The target was a protein adenylyltransferase of the SelO family, from Hyphomicrobiales.

Target sequence: VLQRGFRRKLGLLTEAEGDLQLAADFLDVLARGEVDFTLGFRRLADDLDAAQGQLTARQLFQDSGAFDAWSARWHERIASEAADTTSRRSAMHSMNPKFIPRNHRIEEMIQAALGGDFQPFDELLSVVGRPFDEQPGMERYAQPPRPDERVLQTFCGT

Starting minibinder sequence: SEEAREKLREKIEEFRAELEEKNPERFDQFEDLIDFLKNKDIDFDYPSDLEKIEEFLWENNPDVDFDDPEDLANALPLILLALVYLKFFP

The predicted pose of the binder on its target:
Amino acid sequence: VLQRGFRRKLGLLTEAEGDLQLAADFLDVLARGEVDFTLGFRRLADDLDAAQGQLTARQLFQDSGAFDAWSARWHERIASEAADTTSRRSAMHSMNPKFIPRNHRIEEMIQAALGGDFQPFDELLSVVGRPFDEQPGMERYAQPPRPDERVLQTFCGT
Amino acid sequence: SEEAREKLREKIEEFRAELEEKNPERFDQFEDLIDFLKNKDIDFDYPSDLEKIEEFLWENNPDVDFDDPEDLANALPLILLALVYLKFFP
């Protein structure tokens, strides 16, 4: 199950030796580049054909060298499969959510509710109920926290 | 304010009570999520935490297809509410 999930997130439609290492290396590339994992995986579908003016995962890196090296291996692996880019993009979008319950937006929603404003509560609940969909006007919920938005404490109760 | 805090608590408790009455299966799932998330420092941008939640949902809901995006879409609002619930009912 976990192995199949990682392959699907990378748009790999078959099983091949080295697929799990390819996924692990992508996670490492994201971590070293300090790139948001959810956004990195979501945007990766646009790296299938970077010639279009799309929002790619590559664009998230300040220094894209490690990503470029990884991407070459990923494209080589994809070239071993007989699937068109449109089908692969759709498959990746169905496995990589755009909207998740991000801690900084949960905290923002709690503070608004404590001040009497429940619109962010209703809005966030609605947004995460369609996590794979594009939702016009809701891009703030897809964005990782800025440094001043990071939550230092979560629901962990100690 | 204390009044607004109580309103948020009441909204969550109303959701929980309605779920228990109208959809006992989802109520059990919600209670299992609360138990799973208790004492965990969950960060959805950390891939192992998201995988743990996905694996938990699959193991505790045999009809859930891990590859079915609607199963994740149905679970995320419950996860959100469980996280907020734990803030107010530790």

All structures and outcomes here were computed rather than measured, with each swap's effect inferred from a prediction of the complex.

With E55W, interaction with the target was predicted to be unaffected. E55, on the binder's third helix, had only grazed the target's L2, whereas the large tryptophan ring rested against both V1 and L2. Elsewhere, binder Y46 picked up target R150, while binder D67 lost its salt bridge to target R8. The gains and the loss may have cancelled, and the starting design remained the current lead.

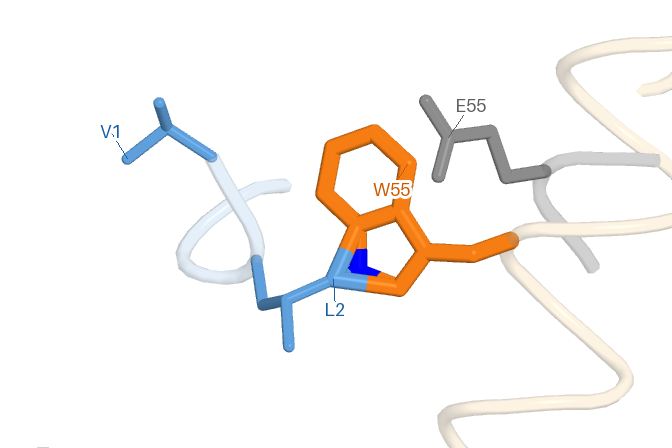
E55W beside the target's V1 and L2, with the old side chain in gray, the new one in orange and target residues in blue. These views use one predicted model apiece and draw its polar contacts as dashes; a bond that most other predictions lack is treated as absent in the text.

For the binder carrying L81M, predicted association was favored over the current lead. On the fourth helix, leucine and methionine both lay against the target's F121 and L125, but nearby the binder's L83 and K87 now reached target I106, and its V84 met M109. The D67 salt bridge to target R8 was lost. Methionine is unbranched and flexible, which may have let the helix settle more closely onto this hydrophobic surface. L81M was carried forward.

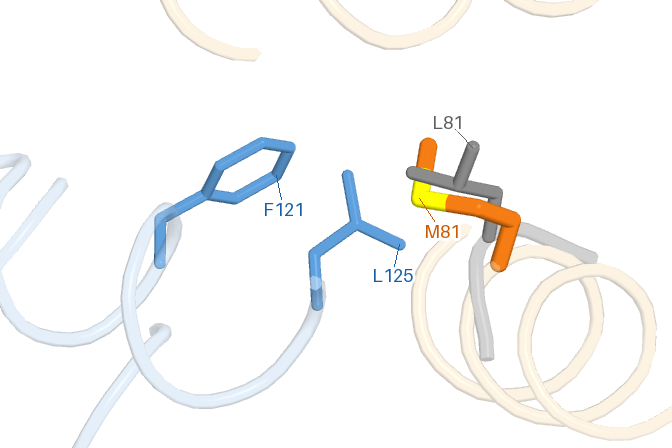
L81M with the target's F121 and L125.

F44M strengthened predicted binding. In the loop before the binder's third helix, phenylalanine had covered the target's I100 and P101, while methionine kept only P101. The binder's D45 also came close to the target's D36, pairing two negative charges. Neither change explains the improvement, though a slimmer side chain might have been easier for the loop to accommodate. This variant, holding L81M+F44M, became the current lead.

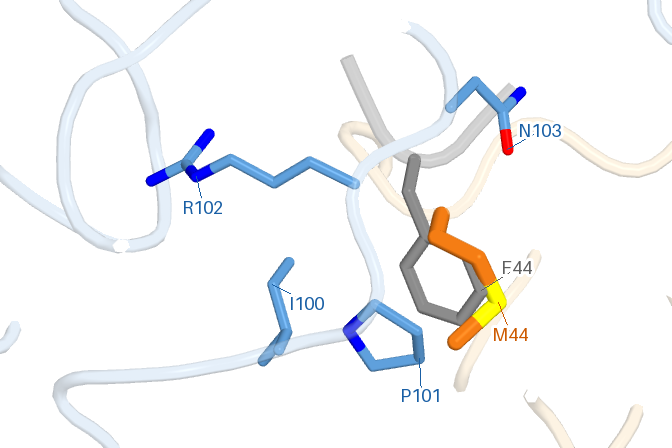
F44M alongside target residues I100, P101, R102 and N103.

With I42P, the binder underperformed the current lead in the prediction. The backbone of I42, in the same loop, had made a hydrogen bond to the target's N103, but proline made no lasting contact and the binder shifted its pose. Binder L50 gained target I100, while M44 left target P101 and D45 moved away from both D36 and its salt bridge partner R102. Proline restricts the backbone and has no amide hydrogen, so it probably disturbed the loop's shape. The swap was dropped.

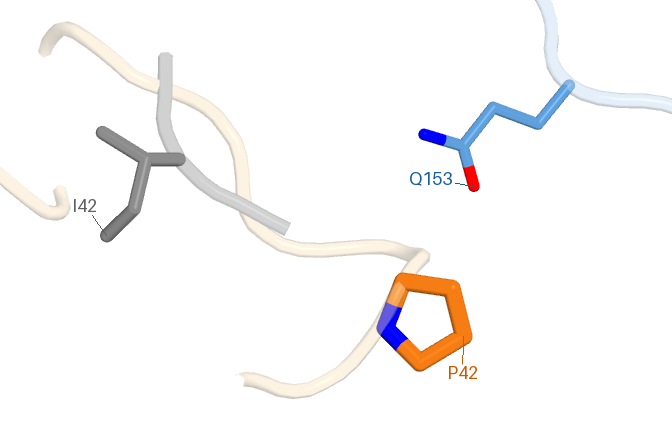
I42P and the target's Q153, with the old binder superimposed on the new pose.

Under K7E, the modelled interaction was essentially unchanged. Lysine and glutamate at this position on the binder's first helix both leaned on the target's F118. Since the charge could be reversed without consequence, the contact probably relied on the hydrocarbon stretch that the two side chains share. The current lead kept K7.

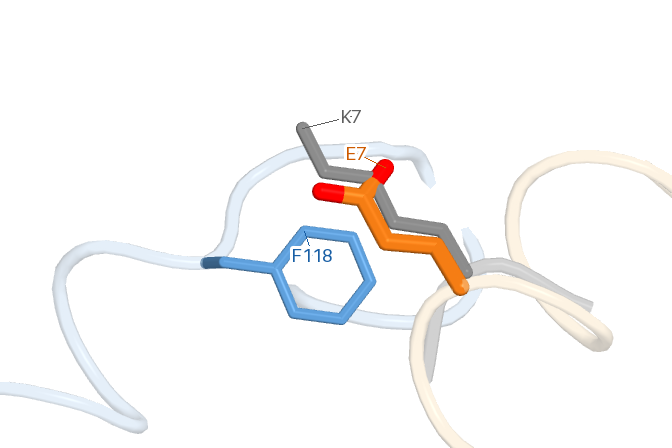
K7E next to the target's F118.

For the F15N variant, computed association was less favorable than for the current lead. F15, on the first helix, had no consistent contact with the target, yet the asparagine touched the target's F121 and L125. A polar amide is a poor partner for those greasy side chains, and removing the ring may also have loosened the binder's own packing. Farther off, binder S1 lost its backbone hydrogen bond to target L114. F15 stayed.

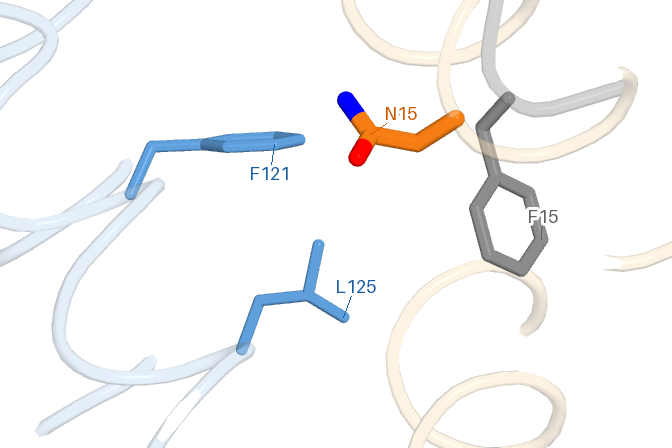
F15N near the target's F121 and L125.

L80F left predicted binding about where it was. L80, on the fourth helix, already sat among the target's P101, I106, L124, L125 and V128. Phenylalanine kept all of these and added M109. The hydrophobic site evidently had room for a ring, but leucine seemed to fill it well enough, and the swap was not adopted.

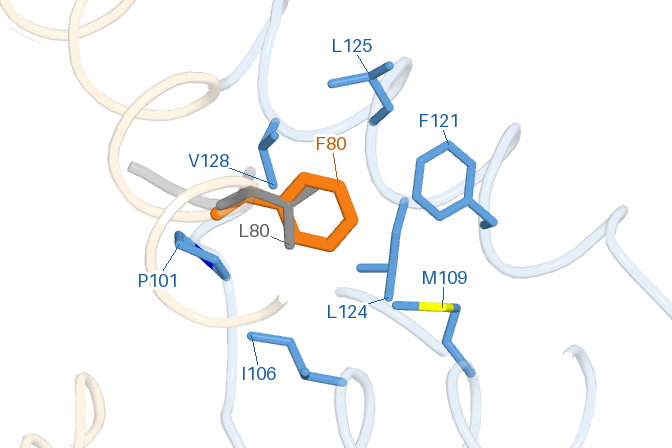
L80F among target residues P101, I106, M109, F121, L124, L125 and V128.

With K87R, the binder was predicted to perform like the current lead. Near the end of the fourth helix, lysine had formed a salt bridge with the target's E107 and rested on I110. Arginine held on to I110 but did not form the bridge, despite its positive charge, and binder D45 lost touch with target P145. The salt bridge therefore appeared to contribute little. The current lead stood.

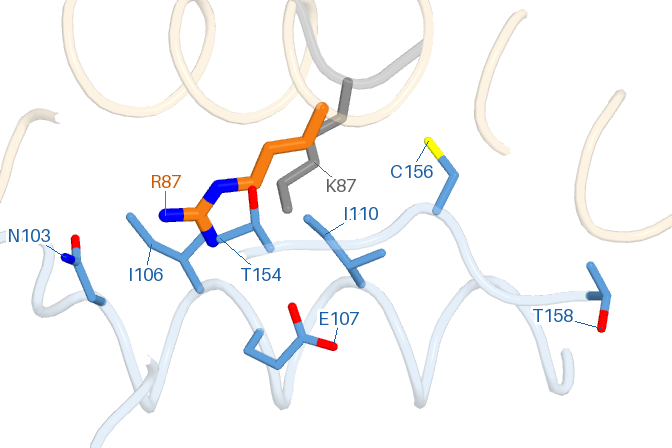
K87R with target residues N103, I106, E107, I110, T154, C156 and T158.

Under K11M, interaction with the target was disfavored in the prediction. K11, on the first helix, had laid its chain across the target's F118 and F121 and paired its charged tip with D122. Methionine preserved the aromatic contacts but could not make the salt bridge, and a new contact between binder Y46 and target F37 did not compensate. A positive charge may suit this spot, where a hydrophobic patch borders an acidic residue. K11 was retained.

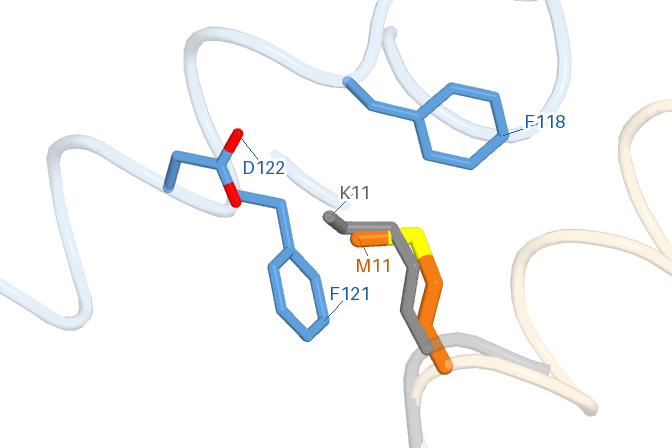
K11M beside the target's F118, F121 and D122.

For the binder carrying A4V, predicted association fell below that of the current lead. Both alanine and valine touched the target's L114 from the start of the first helix, but with valine the backbone hydrogen bond between binder S1 and target L114 disappeared. Valine is bulkier and less comfortable in a helix, so it may have nudged this end of the binder out of place. The swap was discarded.

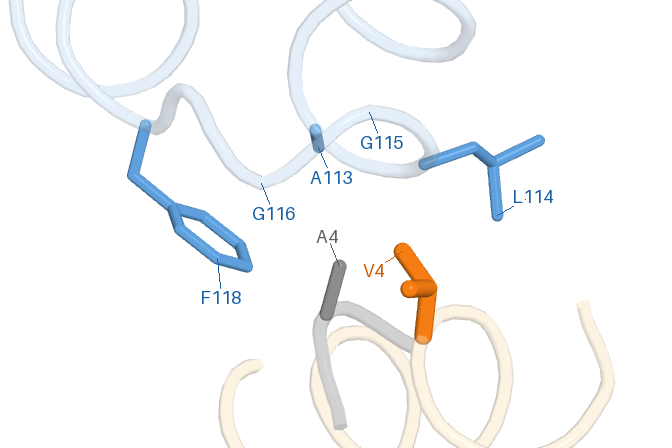
A4V with target residues A113, L114, G115, G116 and F118.

L50Q improved predicted binding. The leucine, on the binder's third helix, had made no regular contact with the target, whereas glutamine formed a hydrogen bond to the target's T38. Its amide offers both a donor and an acceptor, which probably gave an idle position a useful polar partner, even though binder D45 lost its contact with target P145. The current lead now carried L81M+F44M+L50Q.

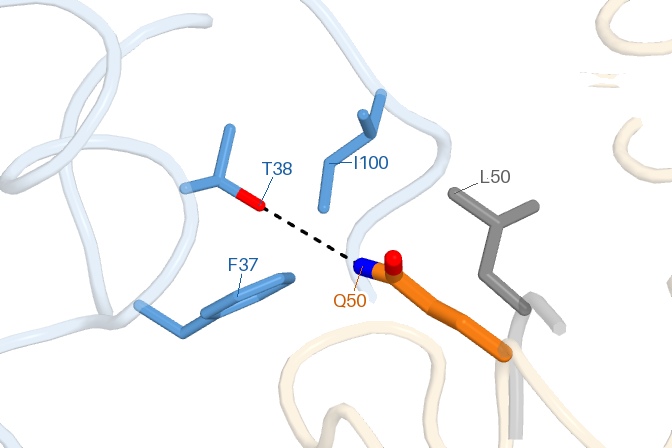
L50Q beside the target's F37, T38 and I100.

With D43E, the binder matched the current lead in the prediction. Aspartate and glutamate at this loop position both sat against the target's N103. The extra methylene lengthened the side chain without changing its charge or finding a new partner, which likely accounts for the tie. D43 stayed.

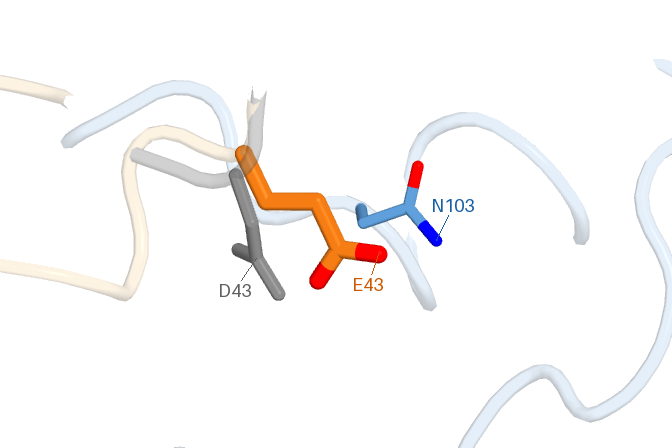
D43E next to the target's N103.

Under F88L, the computed interaction was much the same. At the end of the fourth helix, phenylalanine had brushed the target's L114, and leucine brushed I110 instead, suggesting a peripheral position. Binder Q50 gained target L2, while the binder's K11, D67 and L76 lost their contacts with target D122, G5 and P101, respectively. The K11 salt bridge thus vanished here without an evident penalty, so its loss may not fully explain K11M. The swap was not kept.

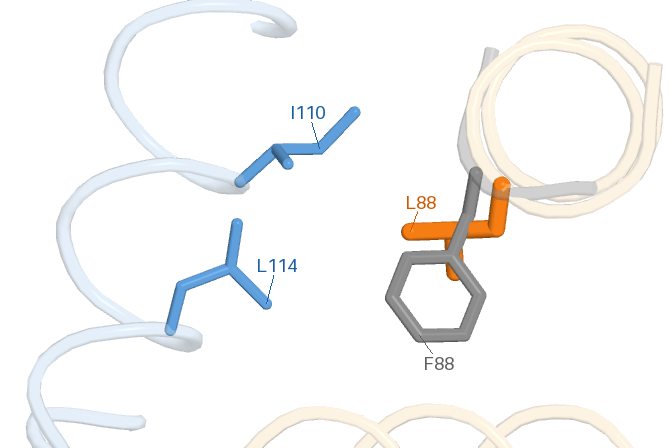
F88L near the target's I110 and L114.

For the K87S variant, predicted association was on par with the current lead. Lysine had lain along the target's I106 and I110 and bridged to E107, while the short serine scarcely reached I110. Binder F15 meanwhile gained a contact with target L125. Together with K87R, this suggested that neither the salt bridge nor a long side chain was essential here. The current lead kept its lysine.

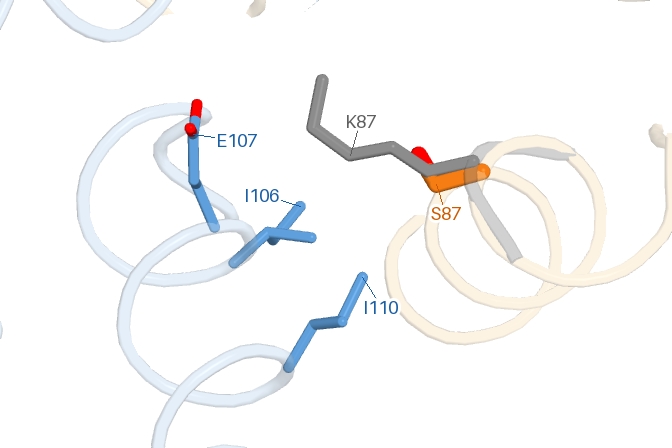
K87S with the target's I106, E107 and I110.

I42L made no clear difference to predicted binding. The backbone hydrogen bond from this loop position to the target's N103 gave way to a glancing contact, and binder I79 gained target P101. Because leucine lost the bond without a penalty, the earlier setback with proline more likely came from its constraint on the loop than from that bond alone. I42 remained.

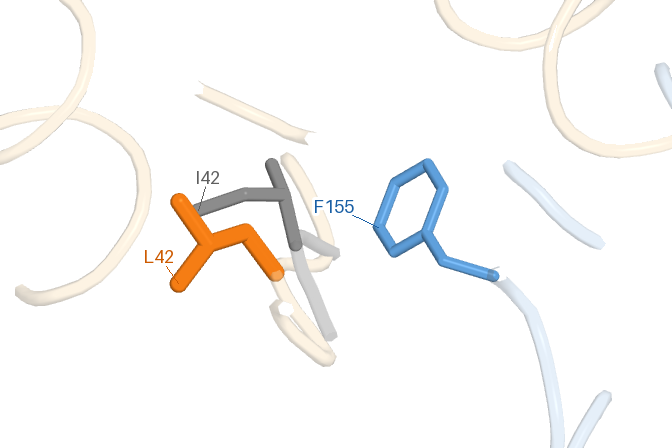
I42L near the target's F155.

With D41N, the binder's modelled performance was similar to the current lead's. The aspartate, in the same loop, had only skimmed the target's Q153, T154 and F155, and asparagine made no persistent contact. With so little interaction to begin with, removing the negative charge apparently mattered little. The swap was left out.

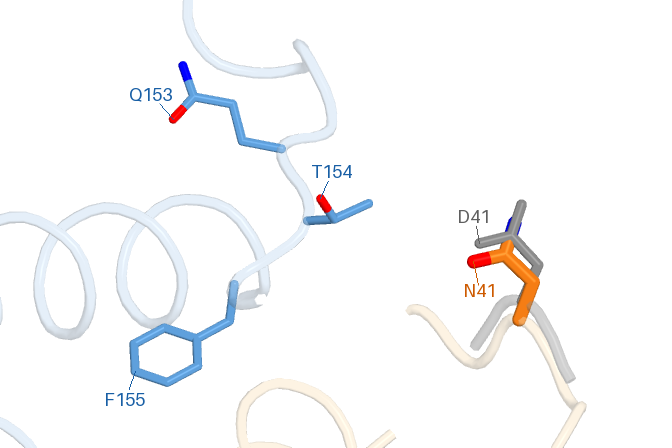
D41N near the target's Q153, T154 and F155.

Under P77V, interaction with the target was predicted to be favored. Proline and valine both rested on the target's V128, but valine restored a backbone amide hydrogen to the fourth helix and may have let it seat differently. Binder L8 gained target I110, and hydrogen bonds to target N103 now came from binder D43 and the M44 backbone rather than I42. Binder D45 no longer sat in a like-charge pairing with target D36, while the K11 salt bridge was lost. The benefit probably arose from these wider adjustments, and P77V was carried forward.

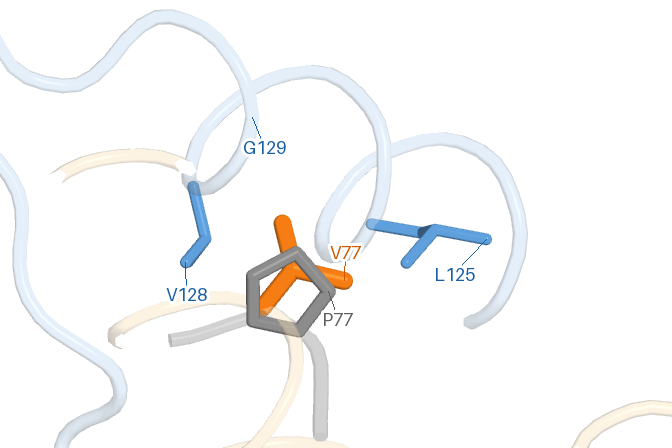
P77V beside the target's L125, V128 and G129.

The best design overall carried F44M+L50Q+P77V+L81M. Its predicted binding was far better than that of the starting design, and its interface was modelled with confidence.

Final sequence: SEEAREKLREKIEEFRAELEEKNPERFDQFEDLIDFLKNKDIDMDYPSDQEKIEEFLWENNPDVDFDDPEDLANALVLILMALVYLKFFP

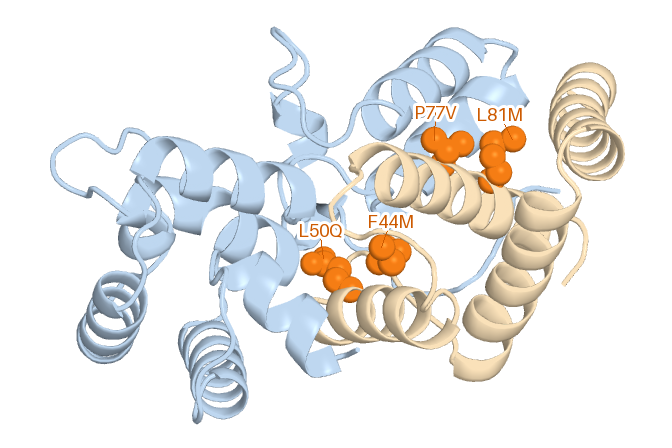
The final complex, with the target in pale blue, the binder in pale orange and side chains that differ from the start as orange spheres.

The predictions favored a binder that covered the target's hydrophobic surface around P101, I106, F121, L125 and V128 with its fourth helix. Leucine or phenylalanine served at binder position 80, while methionine was preferred at 81 and valine over proline at 77. On the first helix, L8 covered the target's I110, A113, F118 and F121, and the predictions favored a small alanine at 4, phenylalanine at 15 and lysine at 11, even though that lysine's salt bridge was dispensable.

Polar contacts complemented this packing. In the best design, the binder's D43, M44 and D45 hydrogen-bonded to the target's N103, with methionine preferred to phenylalanine at 44, and glutamine at 50 bonded to the target's D36 and T38. Binder W58 covered the target's L2, F6 and M95, though it was never varied.

The swaps tried at binder positions 7, 41, 43, 55, 87 and 88 made little predicted difference. What the predictions disfavored was proline in the loop at 42, branched bulk at 4, a small polar residue at 15 and uncharged methionine at 11.